Designing a minibinder against a cysteine hydrolase

A cysteine, set beside a tyrosine in a helix, was the most distinctive residue of a binding site otherwise built largely from loops. It belonged to the target, a cysteine hydrolase from Pseudomonadota, whose sequence here may represent just one domain. All the structures and binding outcomes described were computed, and none came from an experiment.

Target sequence: MKRALLIIDVQYALFDIPPEPDQATEVINHLNQLSEKARQQHAPVIFVQHEDDDFIAYQSQNWQLDKRLIQRDGDYYIRKTTPDSFYKTNLNELLTKLGVTDLVIAGYASEYCVDTTVRKAASLKYNVILASDAHTTHDKPHLTAQQIRKHHTMTLSTMMSFDATIEAKLTKDITFE

Starting binder sequence: SEEERDIELLNELIAIVAKIKLYGLDVSEEGIDEMIAKAEKLLEKGVDPELTRKVIERLKSFQ

Predicted starting complex, target first:
């Protein structure tokens, strides 16, 4: 069993420019606890960055990772254009090369890129741990961000029909050993 | 400088458009009107006209 940390779309446009997603500062702190724990336990840390030609252009300020995220030499970076971090990216190739079997998944947005990537990872037979206090989103007209975060944690972690497992854990309960 | 402030404002408008378009951010009709007015002023000043026009078009589509 080898775990990697996947941090999805924690980027300047989405976090630094108001309005911030729910509990942005707390989520960033949890992400940094996870990434430092992963590095100390020799697990890969992978940042995924979403890009869109018009509005989150590659290498623009809006595309950059949130400046509060801790980055280290040896971290990995994946570019994507859909909510699915695997679709038309080299993520699966990278994970295979690294011998990864399990993914700790966190980031933004709970109901979009996080949800889509969790489901795709499970379908590809990665065991998933969703970091329940390290994914977030914005309020929507029909639900608060808090309701969305809870709903998606609950929905994803109770899916039982994949060959792989999906669990939800708090940051403090996640290890990379 | 004024140019730096104008570029930063454009980036802010782009980021809000992205959150609305890609992630369903809820913004009031008044908020959209204010952003259109700001973008129209940037267009008058010649700040990245092609991109600024796209921002205006997208903001209007949310109404």
């Amino acid at each position: 069993m080898k775990r990697a940390l996947l941090i999805i779309d924690v980027q300047y446009a989405l976090f630094d420019i108001p309005p911030e997603p729910d509990q942005a500062t707390e989520v960033i702190n949890h992400l940094n606890q996870l990434s430092e724990k992963a590095r100390q336990q020799h697990a890969p840390v992978i940042f995924v960055q979403h890009e869109d030609d018009d509005f989150i252009a590659y290498q623009s300020q809006n595309w950059q990772l949130d400046k509060r995220l801790i980055q280290r030499d040896g971290d990995y970076y994946i570019r994507k254009t859909t909510p699915d971090s695997f679709y038309k990216t080299n993520l699966n190739e990278l994970l295979t090369k690294l011998g990864v079997t399990d993914l700790v998944i966190a980031g933004y947005a709970s109901e979009y890129c996080v949800d889509t990537t969790v489901r795709k990872a499970a379908s590809l037979k990665y065991n998933v741990i969703l970091a329940s206090d390290a994914h977030t989103t914005h309020d929507k007209p029909h639900l608060t961000a808090q309701q969305i975060r809870k709903h998606h944690t609950m929905t994803l972690s109770t899916m039982m029909s994949f060959d792989a497992t999906i669990e939800a854990k708090l940051t403090k309960d996640i290890t990379f050993e | 400088s004024e140019e730096e402030r104008d570029i930063e404002l454009l980036n802010e408008l782009i980021a809000i458009v992205a959150k609305i378009k890609l992630y369903g951010l809820d913004v009031s009709e008044e908020g959209i009107d204010e952003m259109i007015a700001k973008a129209e002023k940037l267009l008058e000043k010649g700040v990245d006209p092609e991109l600024t026009r796209k921002v205006i078009e997208r903001l209007k589509s949310f109404q």

The binder, 63 residues long, met the target mainly through its first helix, with further contacts from the following loop and the third helix. Each step made one change to the incumbent, meaning the best design up to that point, and was judged against it. A change was carried forward only if it improved predicted binding.

1. A15T put a branched, hydroxyl-bearing side chain in the binder's first helix, where alanine had rested against target A13 and I17. Predicted affinity fell. Threonine touched the same residues and found no new partner, so its extra bulk, or its weaker preference for a helix, probably brought a cost with no return.

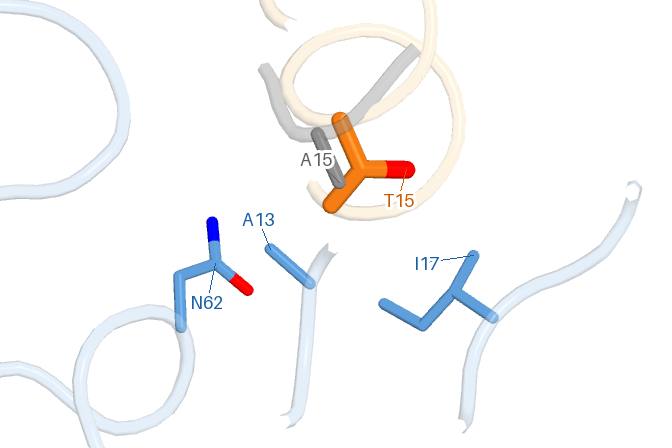
A15T beside target A13, I17 and N62, with the old side chain in gray, the new one in orange and target residues in blue. Only one of the repeated predictions is pictured each time, with dashes for its possible hydrogen bonds; the discussion ignores those that don't recur across predictions.

2. N11E introduced a negative charge into the first helix, in place of an asparagine that only grazed target I17, Q61 and N62. The change was predicted to be harmless but no help, and it was not kept. Glutamate merely brushed target N62, which suggested that one marginal contact had been traded for another.

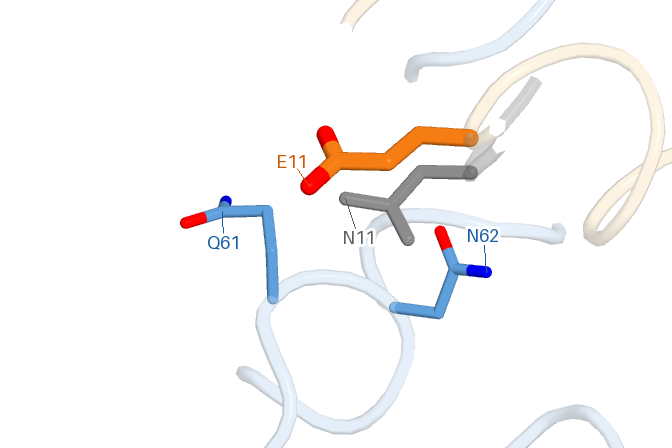
N11E with target Q61 and N62.

3. R58K exchanged one positive residue for another in the third helix, where arginine had lain against target F55. Predicted affinity rose sharply, and this design became the incumbent. Lysine still lay against the ring, while binder A18 gained contact with target F55 and binder L22 with target D52. The slimmer side chain may have let the first helix settle more closely onto this target loop.

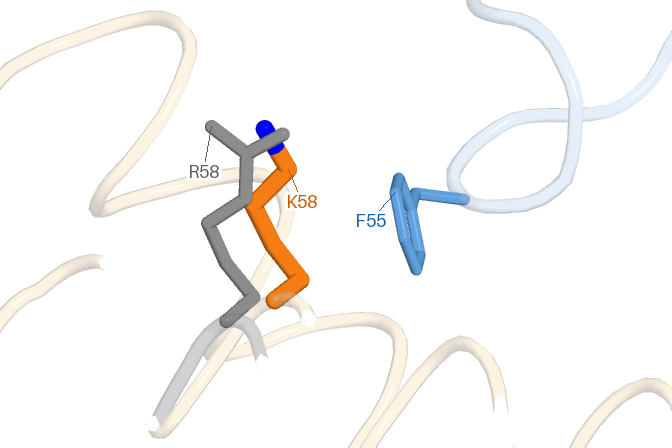
R58K with target F55.

4. N11S shortened the binder asparagine, which in the incumbent made only glancing contact with target Q61 and N62. The calculation disfavored it. Serine formed hydrogen bonds to target N62 through both its side chain and its backbone, so the contacts did not explain the loss. In general, a new hydrogen bond need not be a gain, because its partners must first give up bonds to water.

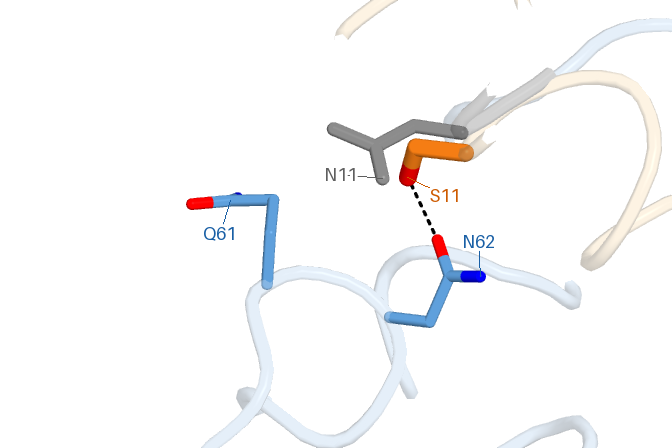
N11S with target Q61 and N62.

5. Y23L replaced a first-helix tyrosine that sat among target L14, Y108, A109, Y112 and C113, hydrogen-bonding to target D9 and, through its backbone, to target K140. The result was a far poorer predicted binder. Leucine held on to Y108, A109 and Y112 but lost the rest, and binder L22 left target D52. This pocket seemed to need the reach and polar tip of tyrosine, which a shorter, purely hydrophobic side chain could not supply.

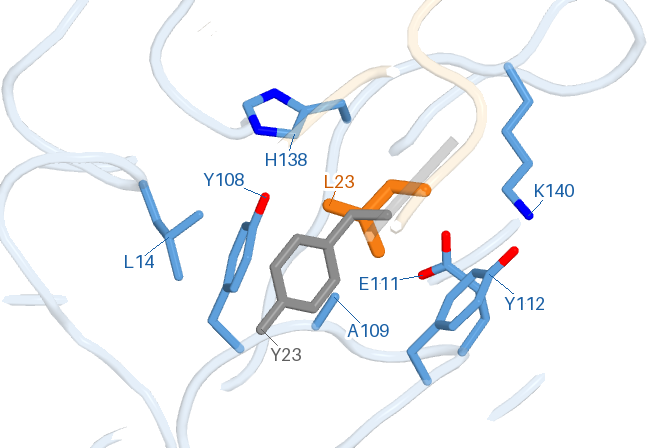
Y23L among target L14, Y108, A109, Y112 and K140.

6. K21E reversed the charge of a first-helix lysine that formed a salt bridge with target D52 and leaned on target F55. It was predicted to diminish binding greatly. Glutamate found no lasting partner, and the contacts that binder A18 and L22 had gained in step 3 disappeared. Repulsion from an acidic target loop, added to the loss of the salt bridge, was the likely cause.

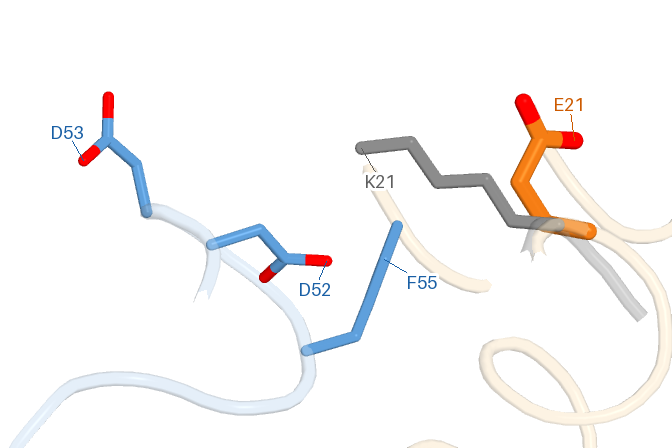
K21E with target D52, D53 and F55.

7. A15H placed an imidazole ring where the binder's small alanine met target A13 and I17. Predicted affinity fell steeply. The binder could no longer be placed on the target with confidence, leaving no new contacts to interpret. Taken with the threonine result, this suggested a tight space in which the penalty grew with side-chain size.

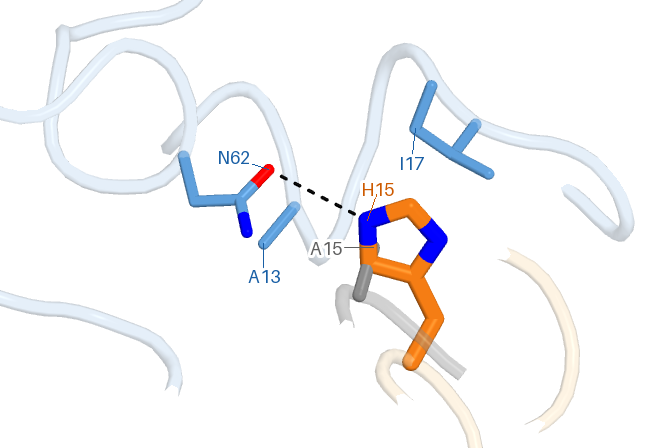
A15H with target A13, I17 and N62.

8. K19R kept the charge of a first-helix lysine that touched target L14 and donated hydrogen bonds to the backbone of target I17 and P19. The calculation strongly disfavored the change. Arginine retained those interactions, added a hydrogen bond to the backbone of target A13, and pressed against target I17 and H138. However, binder L25 lost target P19 and H138, and binder L22 lost target D52. The broad guanidinium group apparently won its contacts at its neighbors' expense.

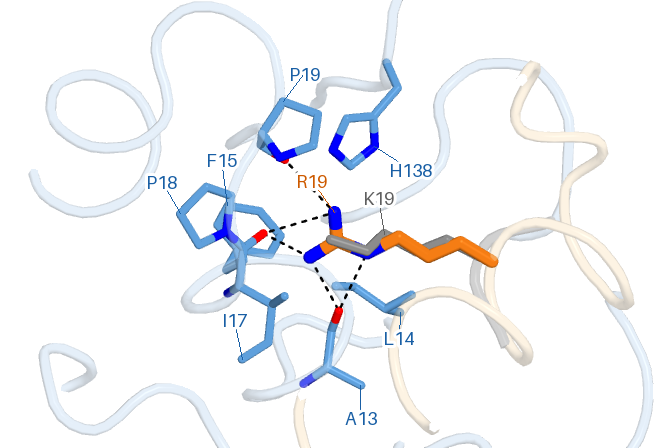
K19R among target A13, L14, I17, P19 and H138.

9. K19M substituted an uncharged chain of similar length for the same lysine, which lay on target L14 and bonded to the backbone of target I17 and P19. This was predicted to be very harmful, and no reliable arrangement of the complex emerged. A methionine side chain cannot donate hydrogen bonds to backbone carbonyls, so the change may have removed an anchor that positioned the helix.

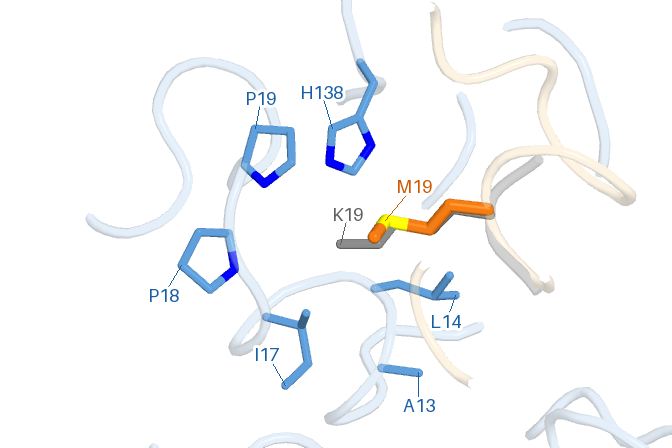
K19M among target A13, L14, I17, P19 and H138.

10. I14A trimmed a first-helix isoleucine that rested on target F55. The variant was a better predicted binder and became the incumbent, carrying R58K with it. Alanine still touched F55, and binder K54 and V55 now reached the ring too, although binder A18 lost it and binder L22 lost target D52. Removing bulk probably let the phenylalanine sit closer to the third helix.

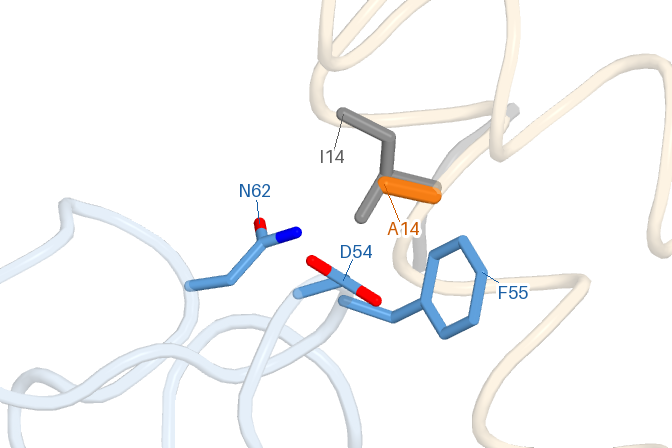
I14A with target D54, F55 and N62.

11. E8A removed a negative charge early in the first helix, where glutamate had scarcely reached target Y12. Predicted affinity held about level, and the incumbent stayed. Alanine made no consistent contact with the target, as might be expected of a position on the fringe of the interface.

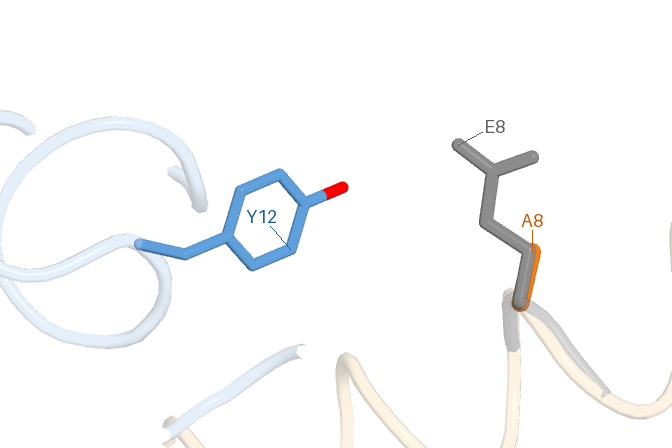
E8A with target Y12.

12. L22D put a short acidic side chain in place of a first-helix leucine that lightly brushed target H50, D52, I56 and Y112. It was predicted to boost binding, and it joined I14A and R58K in the incumbent. Aspartate lay against target H50 and formed a hydrogen bond with it. Binder K21 picked up contact with target F55, while binder Y23 gave up target A109 and Y112. The bond to histidine seemingly outweighed both those losses and the nearby negative charge of target D52.

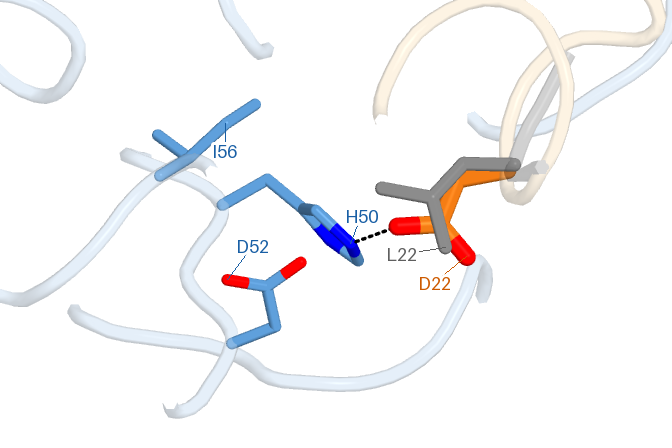
L22D with target H50, D52 and I56.

13. K58Y brought an aromatic ring to the third helix, where lysine lay along target F55. Predicted affinity fell. Tyrosine hardly reached F55, although binder Y23 recovered its contact with target A109. A rigid ring may have been less able than a flexible chain to follow the surface of the phenylalanine.

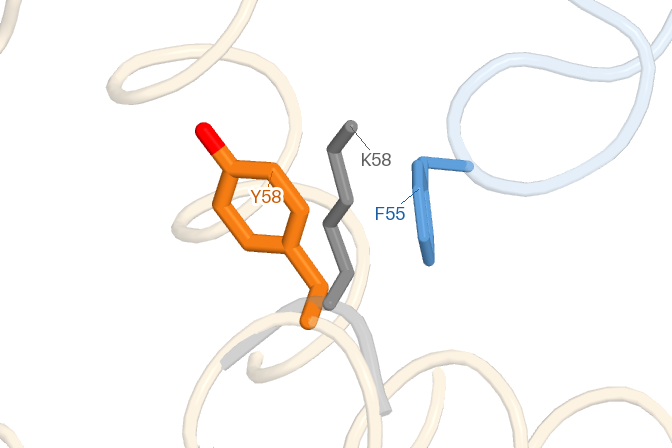
K58Y with target F55.

14. K19L set a branched hydrocarbon where the binder lysine touched target L14 and hydrogen-bonded to the backbone of target I17 and P19. The outcome was a much poorer predicted binder. Leucine kept only the L14 contact, and binder L25 came away from target P19 and H138, though binder Y23 regained target Y112. With arginine and methionine also disfavored, the position appeared to require both a hydrogen-bond donor and a narrow shape.

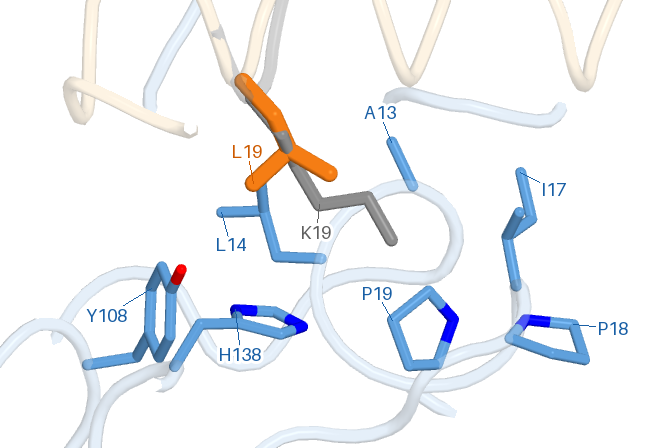
K19L among target L14, I17, P19, Y108 and H138.

15. V55I added a carbon to a valine of the binder's third helix that touched target F55. The calculation was essentially indifferent, so valine was retained. Isoleucine made the same contact, implying that there was room for the extra carbon but little for it to do.

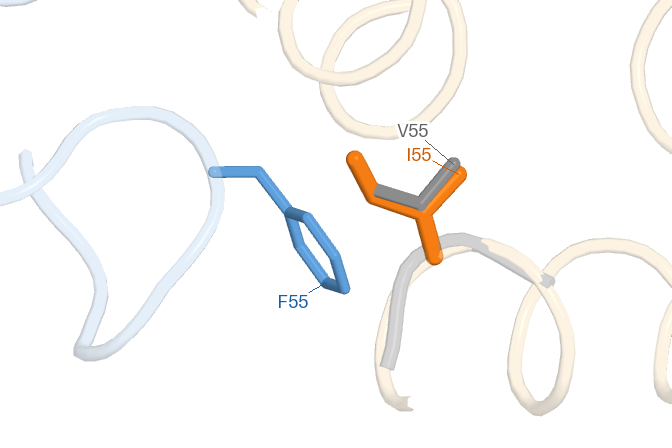
Binder V55I with target F55.

16. K58W placed the largest aromatic side chain where the binder lysine met target F55. The change was predicted to be harmful. Tryptophan did rest against the ring, and binder Y23 again picked up target A109, so the contacts alone did not account for the result. Arginine, tyrosine and tryptophan all end in broad, flat groups, and the position may simply have suited something slimmer.

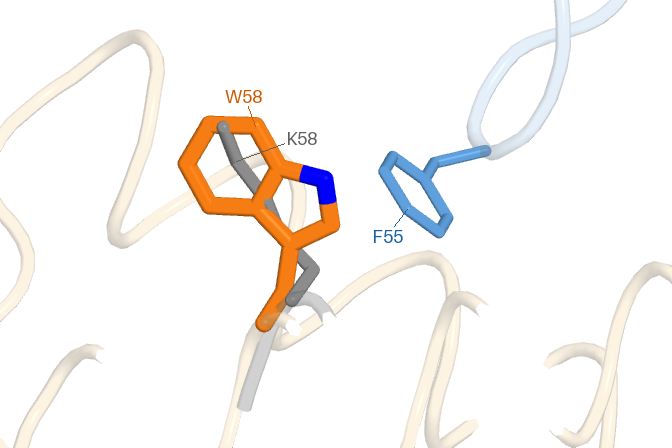
K58W with target F55.

17. D22I returned a hydrophobic residue to the binder position where aspartate hydrogen-bonded to target H50, close to target D52. Predicted affinity fell. Isoleucine stayed in contact with H50 but could not form the hydrogen bond. That bond was probably worth more than relief from the neighboring like charge.

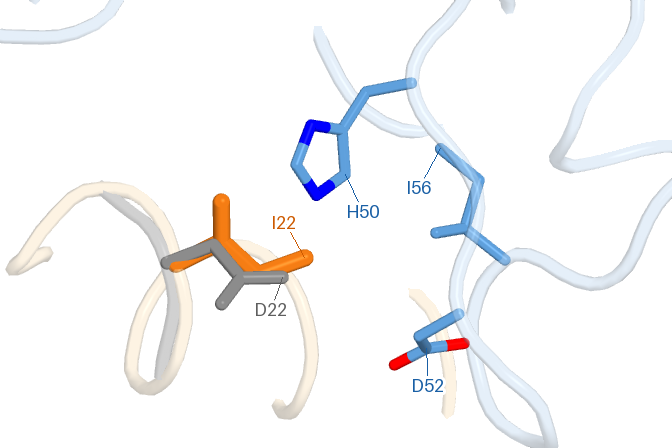
D22I with target H50, D52 and I56.

18. D22F swapped the same aspartate, the partner of target H50, for a large nonpolar ring. It was disfavored by the calculation. Phenylalanine lay against target D52 instead of H50, and binder K21 lost its salt bridge to D52. Like leucine and isoleucine, it offered the histidine no hydrogen bond, and its bulk may also have disturbed the adjacent charge pair.

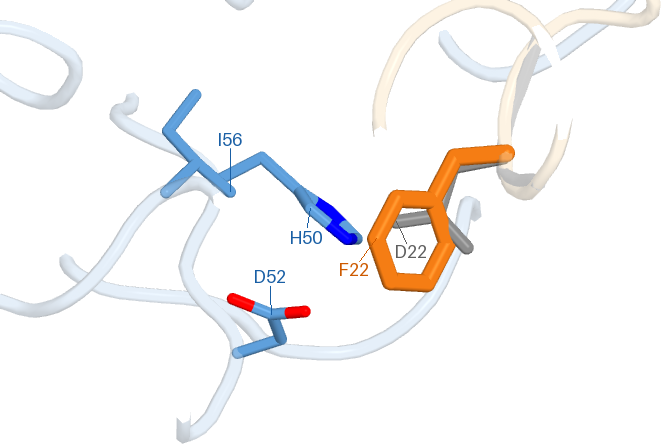
D22F with target H50, D52 and I56.

19. A14D introduced a carboxylate where the binder alanine touched target F55. This was predicted to diminish binding severely. Aspartate still met the ring, but contacts shifted along the first helix. Binder N11 lost its backbone hydrogen bond to target N62, binder E12 moved from target I17 to P18, binder A15 left target A13 and gained F55, and binder I16 reached target P19. Holding a charge against a nonpolar ring was probably costly, and the helix seemed to have slipped in response.

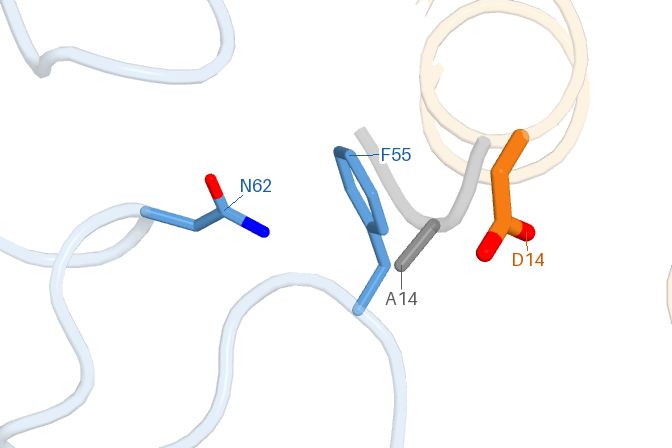
A14D with target F55 and N62.

The best design overall was the incumbent established in step 12, which combined I14A, L22D and R58K. It was a far better predicted binder than the starting design, and its interface was modelled with confidence.

Final binder sequence: SEEERDIELLNELAAIVAKIKDYGLDVSEEGIDEMIAKAEKLLEKGVDPELTRKVIEKLKSFQ

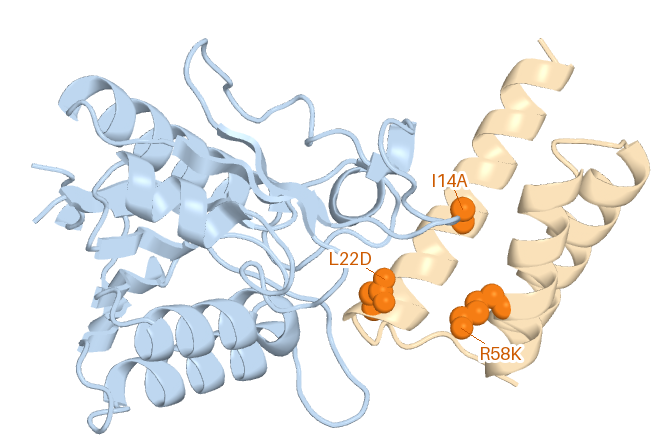
The whole final complex, with the target in pale blue, the binder in pale orange and the side chains that differ from the start as orange spheres.

For this target, the predictions favored an interface carried by binder K19, K21 and Y23 on the first helix. Position 19 called for a slender hydrogen-bond donor to meet the backbone of target I17 and P19, and position 21 for a positive side chain to pair with target D52. Position 23 suited a tyrosine that reached target D9 while lying against target L14, H50, Y108 and C113. At binder position 22, a short polar partner for target H50, here aspartate, was preferred to every hydrophobic residue tried.

Around target F55, the predictions favored leaving the ring room, with alanine at binder position 14, lysine at 58, and either valine or isoleucine at 55. Alanine was also preferred at binder position 15, facing target A13 and I17, while the changes tried at peripheral positions 8 and 11 offered no predicted gain. The calculation argued against bulk at binder positions 14 and 15, negative charge at 14 or 21, broad flat groups at 19 or 58, and purely nonpolar side chains at 19, 22 or 23.